# Reshaping a helical minibinder for a chemoreceptor zinc-binding domain protein

A lone tryptophan offers its broad ring among the aliphatic, polar and charged side chains of a mostly helical site. That site belongs to our target, a chemoreceptor zinc-binding domain-containing protein from an unclassified Achromatium.

The target sequence, possibly one domain of the protein: MAVKHAFNASVAKLQHEMWKNKIITFLNGGPVPTEVSHRECQLGKWLYEEGGKEEYGSLPEMRHLEKEHTKFHDVIKQAIAMQQAGNEKEAWNLYESLKPLSKELLAIIDTLSNKLKQNKAS

The starting binder, with 69 residues and two helices facing the target: MSEKARRRMRRYRELEEANRRLLKLLAEVIRELPRSPDPEERMPQAQTIAEARASLAEVRKALRKRRKQ

A model of the two together, with the target as the first chain:
């Protein structure tokens, strides 16, 4: 299956930051995020439903992105569950643990984008 | 300042930082949109921009509630 659209670093970073915003807003009394699985977000749909993994899944950089993206969403799920169970302190600790994951994901997105541009040019 | 008040101030700062980071990235995507002549790239960009604006509205709503307290 051919990819539905090209990978765009700026868009991927914005989508990632929207997830951080959803969590911090929820922890501050906002709406409960939905569709929080790594397969249900925009990047997940691109990877698993729109050809991204079929086209690029053999690249080490894409495998690295996939692994860290899955971990990021798993921590999000845990933070939501802890907040809903009344453990606000642990929910905020889990949110804090997202910060180093986020920094790594943003760097992987840049690395992957450069790799895909190199492959296209050759 | 009480421990509760300190936590509340930290949470407010996290919302402000989240707002700033999202605005910066949104501006970058908006600047790229006219440079993407491919309709297949423009449609996902436009959809993501709309979703980012909605996310900003939710953050700003939360910030207003925390300020009023």
């Amino acid at each position: 299956m051919a990819v539905k659209h090209a990978f765009n670093a700026s868009v991927a970073k914005l989508q990632h930051e929207m997830w951080k915003n959803k969590i911090i807003t929820f922890l501050n009394g906002g709406p409960v995020p939905t569709e929080v699985s790594h397969r249900e977000c925009q990047l997940g749909k691109w990877l698993y439903e729109e050809g991204g993994k079929e086209e690029y899944g053999s690249l080490p950089e894409m495998r690295h992105l996939e692994k860290e993206h899955t971990k990021f969403h798993d921590v999000i799920k845990q933070a939501i569950a802890m907040q809903q169970a009344g453990n606000e302190k642990e929910a905020w600790n889990l949110y804090e643990s997202l910060k180093p994951l986020s920094k790594e994901l943003l760097a992987i997105i840049d690395t992957l984008s450069n790799k895909l541009k190199q492959n296209k040019a050759s | 300042m009480s421990e509760k008040a300190r936590r509340r101030m930290r949470r407010y700062r996290e919302l402000e930082e989240a707002n700033r980071r999202l605005l910066k990235l949104l501006a970058e995507v908006i600047r790229e949109l006219p440079r993407s002549p491919d309709p297949e790239e423009r449609m996902p960009q436009a959809q993501t921009i709309a979703e980012a604006r909605a996310s900003l509205a939710e953050v700003r709503k939360a910030l207003r509630k925390r300020r009023k307290q």

All structures and binding effects described here come from computation, and none has been measured. Each mutant is built from and compared with the reference, the best design so far, which at first is the starting binder.

## 1. R21N/E32W

What happens when R21N/E32W removes two charges from the binder's first helix? Predicted binding is greatly reduced. Binder R21 lies against target E17, and binder E32 hydrogen-bonds to target S10. Neither replacement finds a lasting partner, and the binder shifts position. Either change could be responsible.

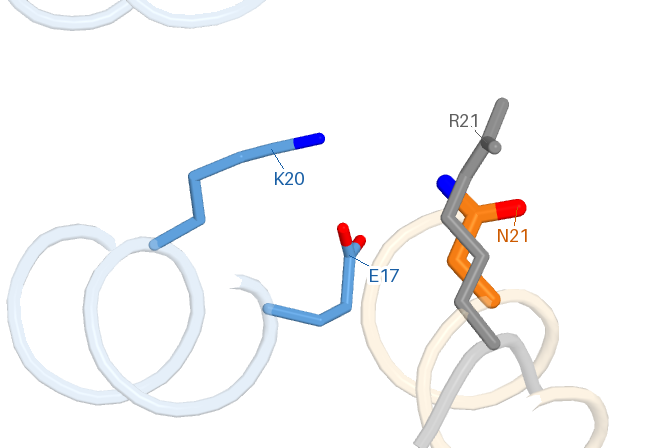
R21N beside target E17 and K20, with the old side chain gray, the new one orange and target residues blue. These views use one predicted model apiece and draw its polar contacts as dashes; the discussion ignores those that don't recur across predictions.

## 2. E40P/E58D

How does the second helix respond to E40P/E58D? Predicted binding is essentially unchanged, so the reference stays. Binder E40 only grazes target K4 and H5, leaving proline little to lose, and the shorter aspartate at 58 still reaches target P31.

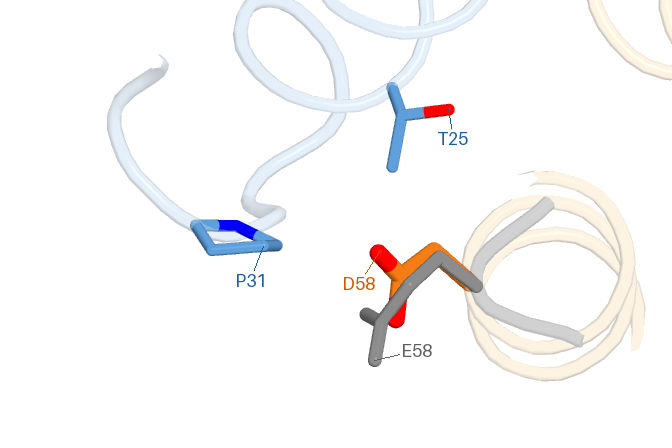
E58D with target T25 and P31.

## 3. L22Y/L26W

Suppose two leucines become aromatic, as in L22Y/L26W? The result is a large predicted loss. Binder L22 nestles among target L14, E17, M18 and N21, while binder L26 also meets L14. The mutant cannot be placed reliably on the target, so crowding by the rings is only a plausible guess.

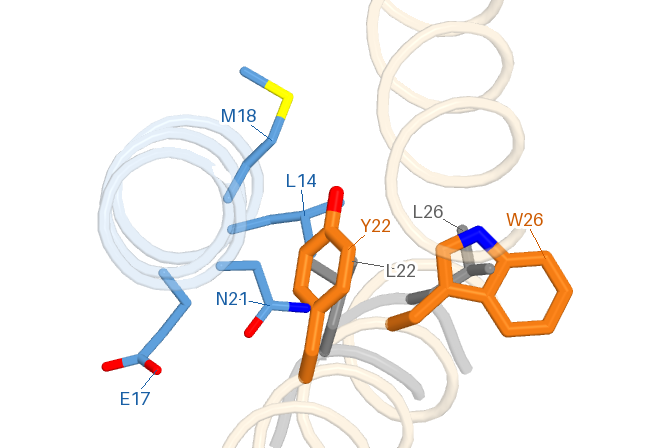
L22Y/L26W with target L14, E17, M18 and N21.

## 4. R10Q/E32V

What about R10Q/E32V, at opposite ends of the first helix? It is predicted to weaken binding. Glutamine at 10 brushes target E96 just as arginine does, but valine at 32 cannot make glutamate's hydrogen bond to target S10. That bond is a reasonable suspect, although neither change is tested alone.

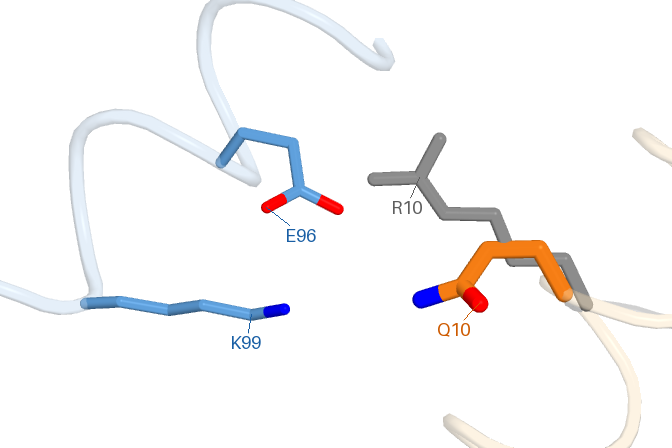
R10Q near target E96 and K99.

## 5. R21Y/E40D

Where does R21Y/E40D take us? To a predicted loss. Tyrosine at 21 keeps the contact with target E17 and removes a positive charge near target K20, while aspartate at 40 still skims target K4 and H5. Binder S55 leaves target M18, but that also happens in the neutral mutant 2, so the contacts do not explain this result.

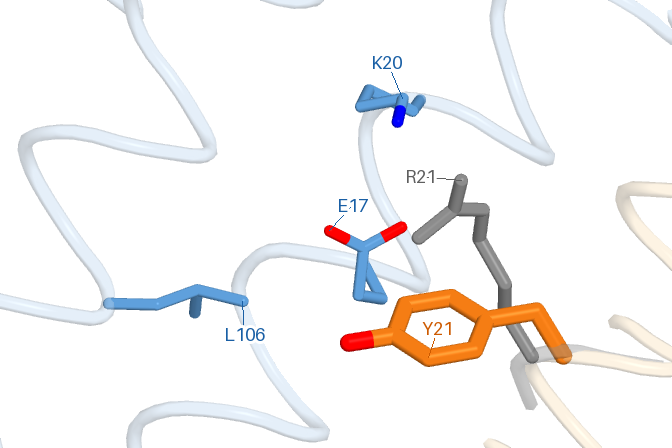
R21Y with target E17, K20 and L106.

## 6. L26F

Does a single new ring, L26F, make a difference? Predicted binding stays about level. Phenylalanine rests on target L14 as leucine does, and binder E41 picks up target H5. Position 26 apparently has room for this ring without profiting from it, and the change is not kept.

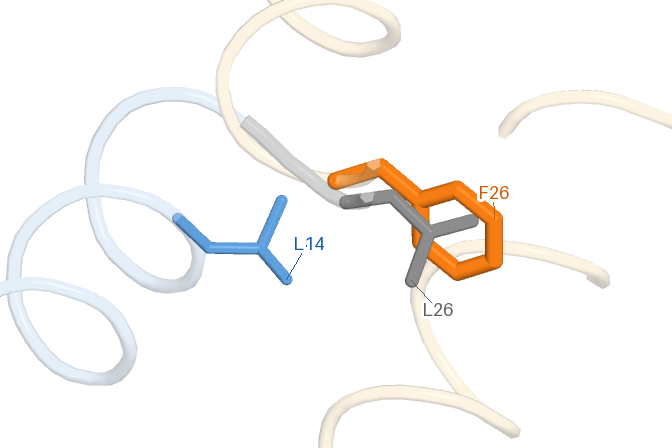
L26F beside target L14.

## 7. L22R/E51Y

What would you expect from L22R/E51Y, one change on each helix? Predicted binding falls sharply. Both original residues touch target M18, and the mutant has no dependable bound arrangement. Putting a charge into leucine's partly hydrophobic surroundings may be costly, but the tyrosine could contribute too.

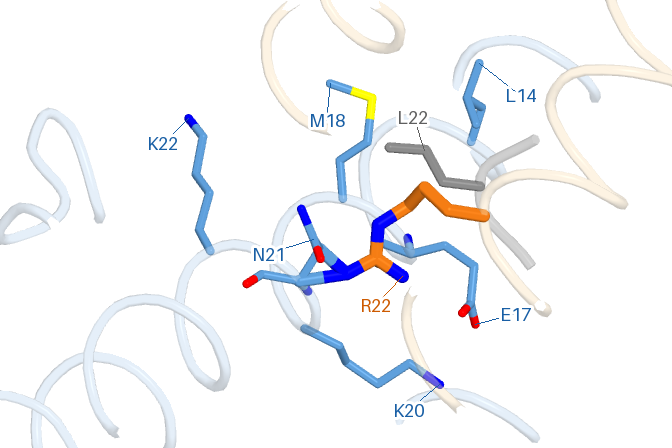
L22R among target L14, E17, M18, K20, N21 and K22.

## 8. L25A/L26T

And if two leucines shrink, with L25A/L26T? Predicted binding is improved, and this mutant becomes the reference. Binder L25 spans target K13, L14 and E17; alanine retains L14 and E17. Threonine at 26 hardly reaches target L14, and binder L22 loses that contact. Thinner contacts do not explain a gain, though smaller side chains might let the helix settle more comfortably.

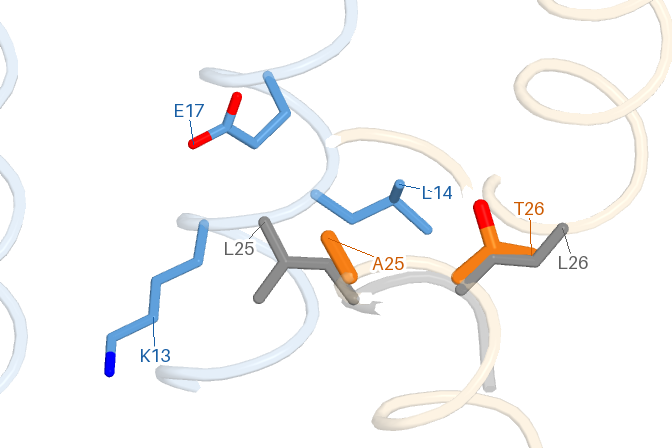
L25A/L26T with target K13, L14 and E17.

## 9. L22Y

How does L22Y fare by itself? Predicted binding is reduced. Tyrosine keeps leucine's contacts with target E17, M18 and N21 and adds L14. New hydrogen bonds appear elsewhere, but binder E14 loses its bond to target Y95, and binder E51 leaves target M18. Accommodating the ring seems to disturb other parts of the interface.

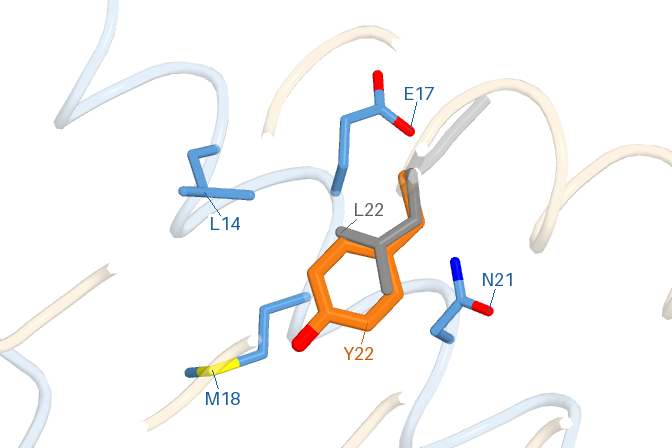
L22Y among target L14, E17, M18 and N21.

## 10. A18L/R66K

What does A18L/R66K do? It leaves predicted binding much as it is, and is not adopted. Binder A18 only skims target N21 and I24, whereas leucine presses against K20 and I24 and gains a backbone hydrogen bond with N21. Lysine at 66, however, loses arginine's hydrogen bond to target N28. The effects may cancel, or both may be small.

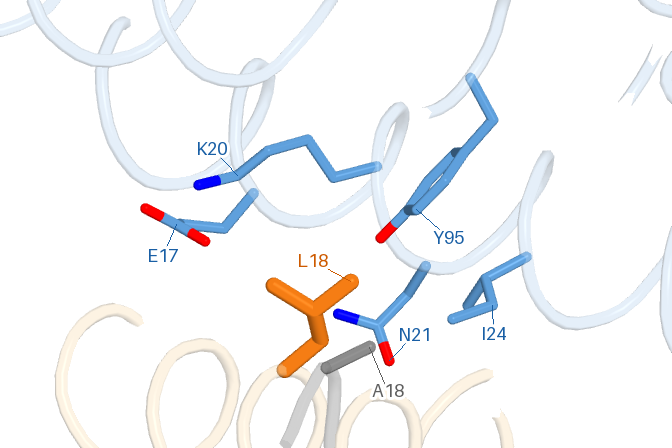
A18L with target E17, K20, N21, I24 and Y95.

## 11. A18F

What if that same alanine becomes a ring, A18F? This brings a predicted loss. Phenylalanine reaches target K20, I24 and Y95, but binder E14 and L15 both lose target I24, and binder R11 no longer lies against target E88. The ring appears to make its contacts at its neighbours' expense.

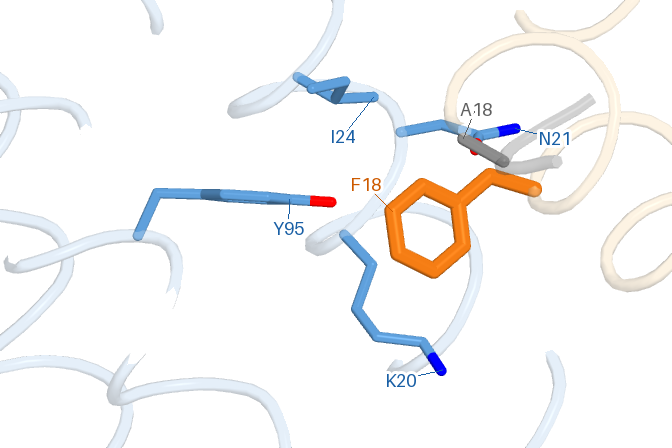
A18F with target K20, N21, I24 and Y95.

## 12. A52W

How does A52W play out on the second helix? It is predicted to weaken binding. Alanine sits against target L14 and M18, yet the far larger tryptophan scarcely touches either. The space probably suits a methyl group and cannot take an indole ring.

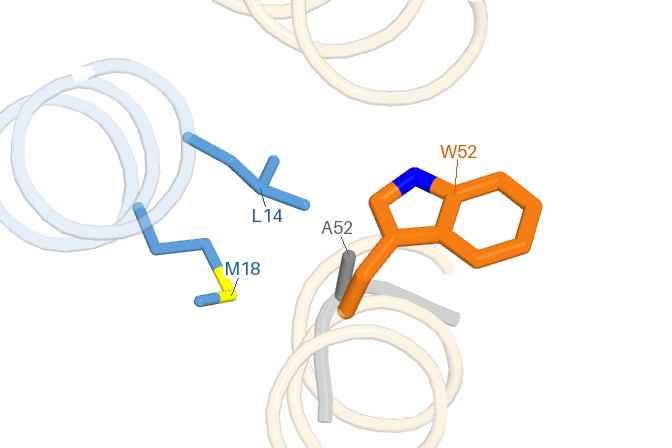
A52W beside target L14 and M18.

## 13. R10N

Does R10N matter, early in the first helix? Predicted binding is about the same, and arginine stays. In this reference binder R10 forms a salt bridge with target E96, while asparagine has no persistent partner. Such a charge pair may be worth little when water competes for both groups.

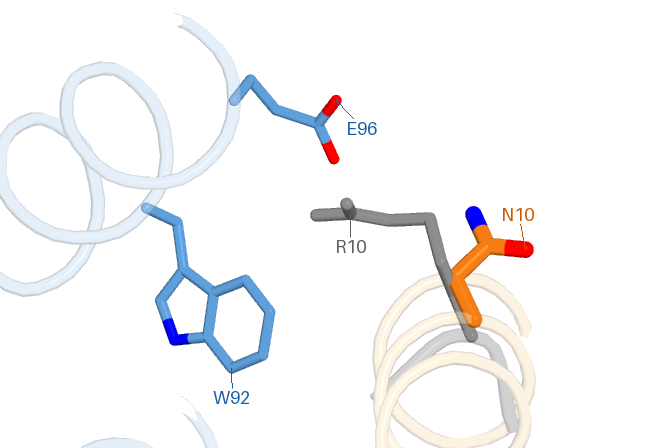
R10N near target W92 and E96.

## 14. E58Q

What follows when E58Q turns an acid into an amide? There is no appreciable change in predicted binding, and the reference stands. Glutamate leans on P31 in a target loop; glutamine merely brushes that proline and target T25. Neither the charge nor the closer contact seems important.

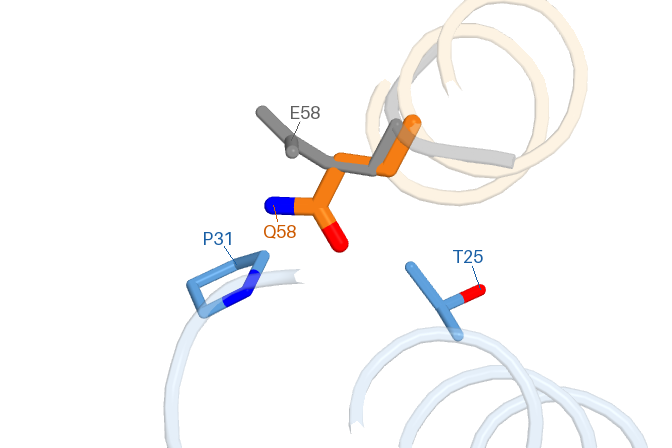
E58Q near target T25 and P31.

## 15. T48H

And T48H, which puts an imidazole on the second helix? Predicted binding drops. Threonine touches target V11 and L14 and hydrogen-bonds to Q42. Histidine keeps V11, rests against Q42 and bonds to target Q15 instead, but loses L14. Binder P44, Q45 and A52 also lose contacts, suggesting that the larger side chain unsettles this stretch.

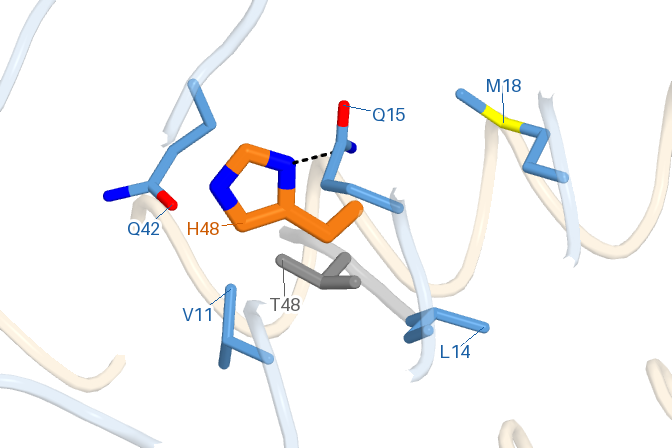
T48H among target V11, L14, Q15, M18 and Q42.

## 16. E14A

What comes of trimming a glutamate with E14A? Predicted binding holds roughly steady, so the change is not carried forward. Binder E14 forms a salt bridge with target K99 and a hydrogen bond with Y95. Alanine loses both but still meets target I24 and W92. Relief from repulsion by target E96, or a new backbone hydrogen bond between binder A18 and target N21, may compensate.

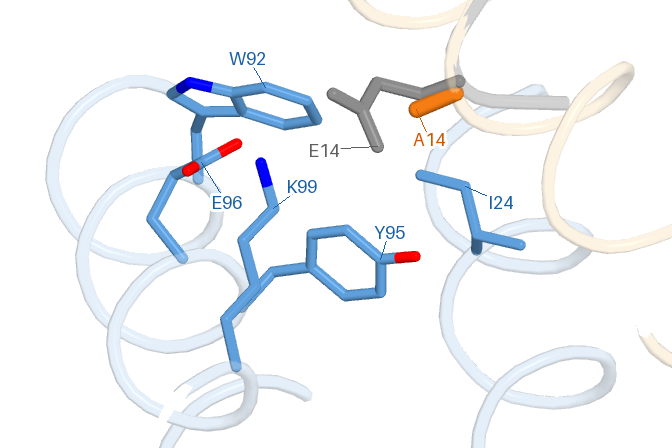
E14A with target I24, W92, Y95, E96 and K99.

## 17. L22N/E28R

Which way does L22N/E28R go? It is predicted to weaken binding severely. Asparagine at 22 gives up leucine's fit against target E17, M18 and N21, only grazing L14 and N21. Arginine at 28 loses just a faint contact with target S10. Position 22 is the likelier cause, though the pair cannot prove it.

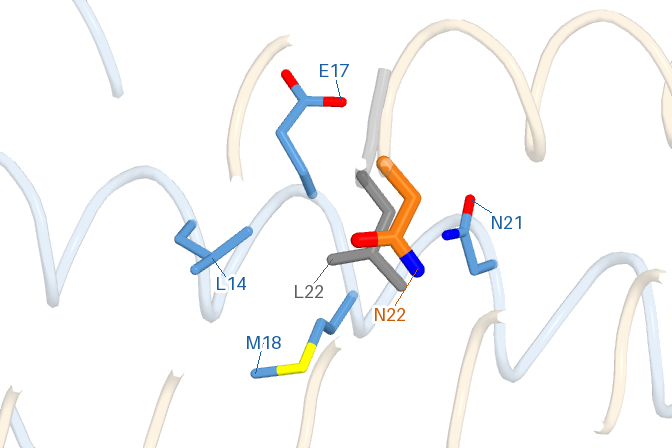
L22N with target L14, E17, M18 and N21.

## 18. A62V

What does A62V bring, late in the second helix? A predicted gain, making this the reference. Alanine hardly reaches target T25, while valine settles against both T25 and N28, plausibly filling spare room. Binder Y12 gains a backbone hydrogen bond with N28, and binder R11 trades its salt bridge to target E88 for contacts with target L27 and Q83.

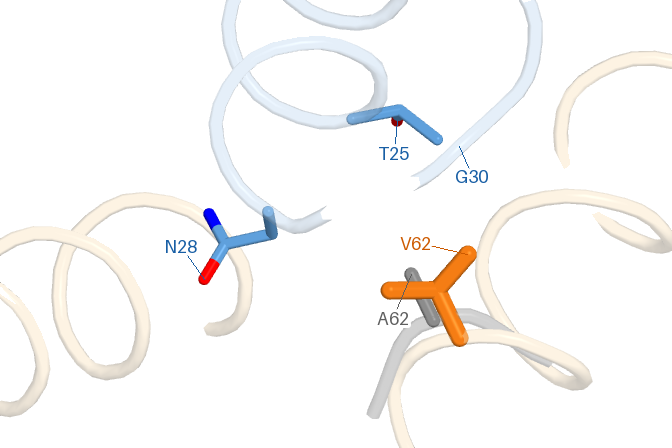
A62V with target T25, N28 and G30.

## 19. V29Q/V59S

What if two valines turn polar, in V29Q/V59S? The pair is predicted to strengthen binding, and both changes are kept. Glutamine at 29 retains target S10 and L14 but lets go of V11. Serine at 59 sits against target T25, which valine only brushes. Binder N19 and S55 gain backbone hydrogen bonds with target N21 as binder A18 loses its own. The helices may be seated better, but neither change can take sole credit.

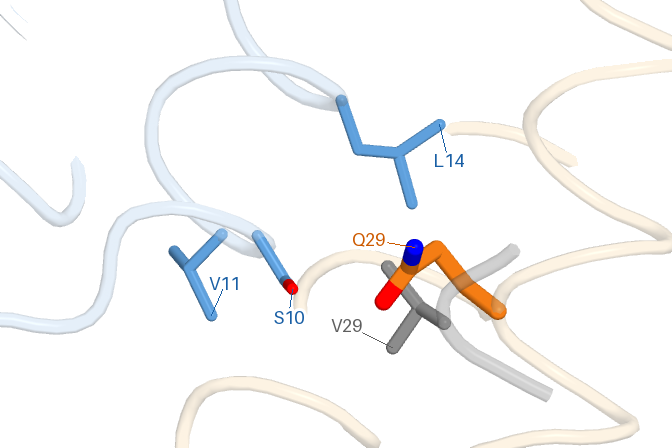
V29Q with target S10, V11 and L14.

## What does this target want from a binder?

The best design is mutant 19, carrying L25A/L26T/V29Q/V59S/A62V, with a large predicted gain over the start.

Its sequence: MSEKARRRMRRYRELEEANRRLLKATAEQIRELPRSPDPEERMPQAQTIAEARASLAESRKVLRKRRKQ

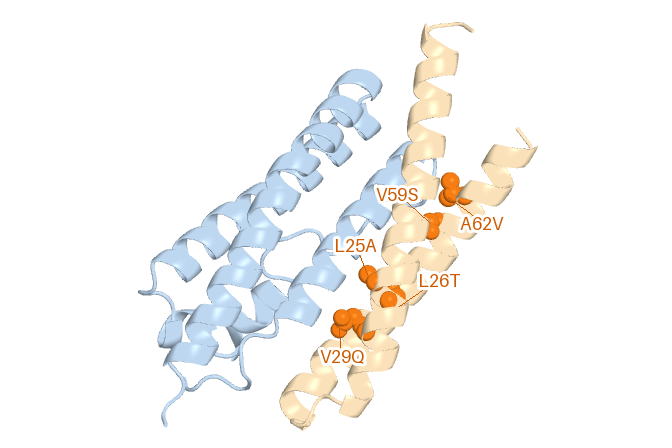
The final complex, with the target pale blue, the binder pale orange and side chains that differ from the start as orange spheres.

The predictions favor leucine at binder position 22, against target E17, M18 and N21; every mutant replacing it fares worse. They also favor compact residues facing target L14, with threonine at 48 and alanine at 52, and a modest hydrophobic side chain, valine, at 62 against target T25 and N28. Alanine at 25 with threonine at 26, and glutamine at 29 with serine at 59, are supported only as pairs.

In the final model, binder R10, R11 and E14 gather around the target's tryptophan, W92, binder L15 covers target I24, and target N21 and N28 anchor hydrogen bonds from both helices. The salt bridges at binder positions 10 and 14 each seem dispensable, as does the charge at 58. Binder R21 and E32 are sensible to retain, though that evidence comes from paired changes.

Above all, the predictions argue against the rings tried at binder positions 18, 22, 48 and 52. They favor side chains that fit the available space and leave their neighbours' contacts in place.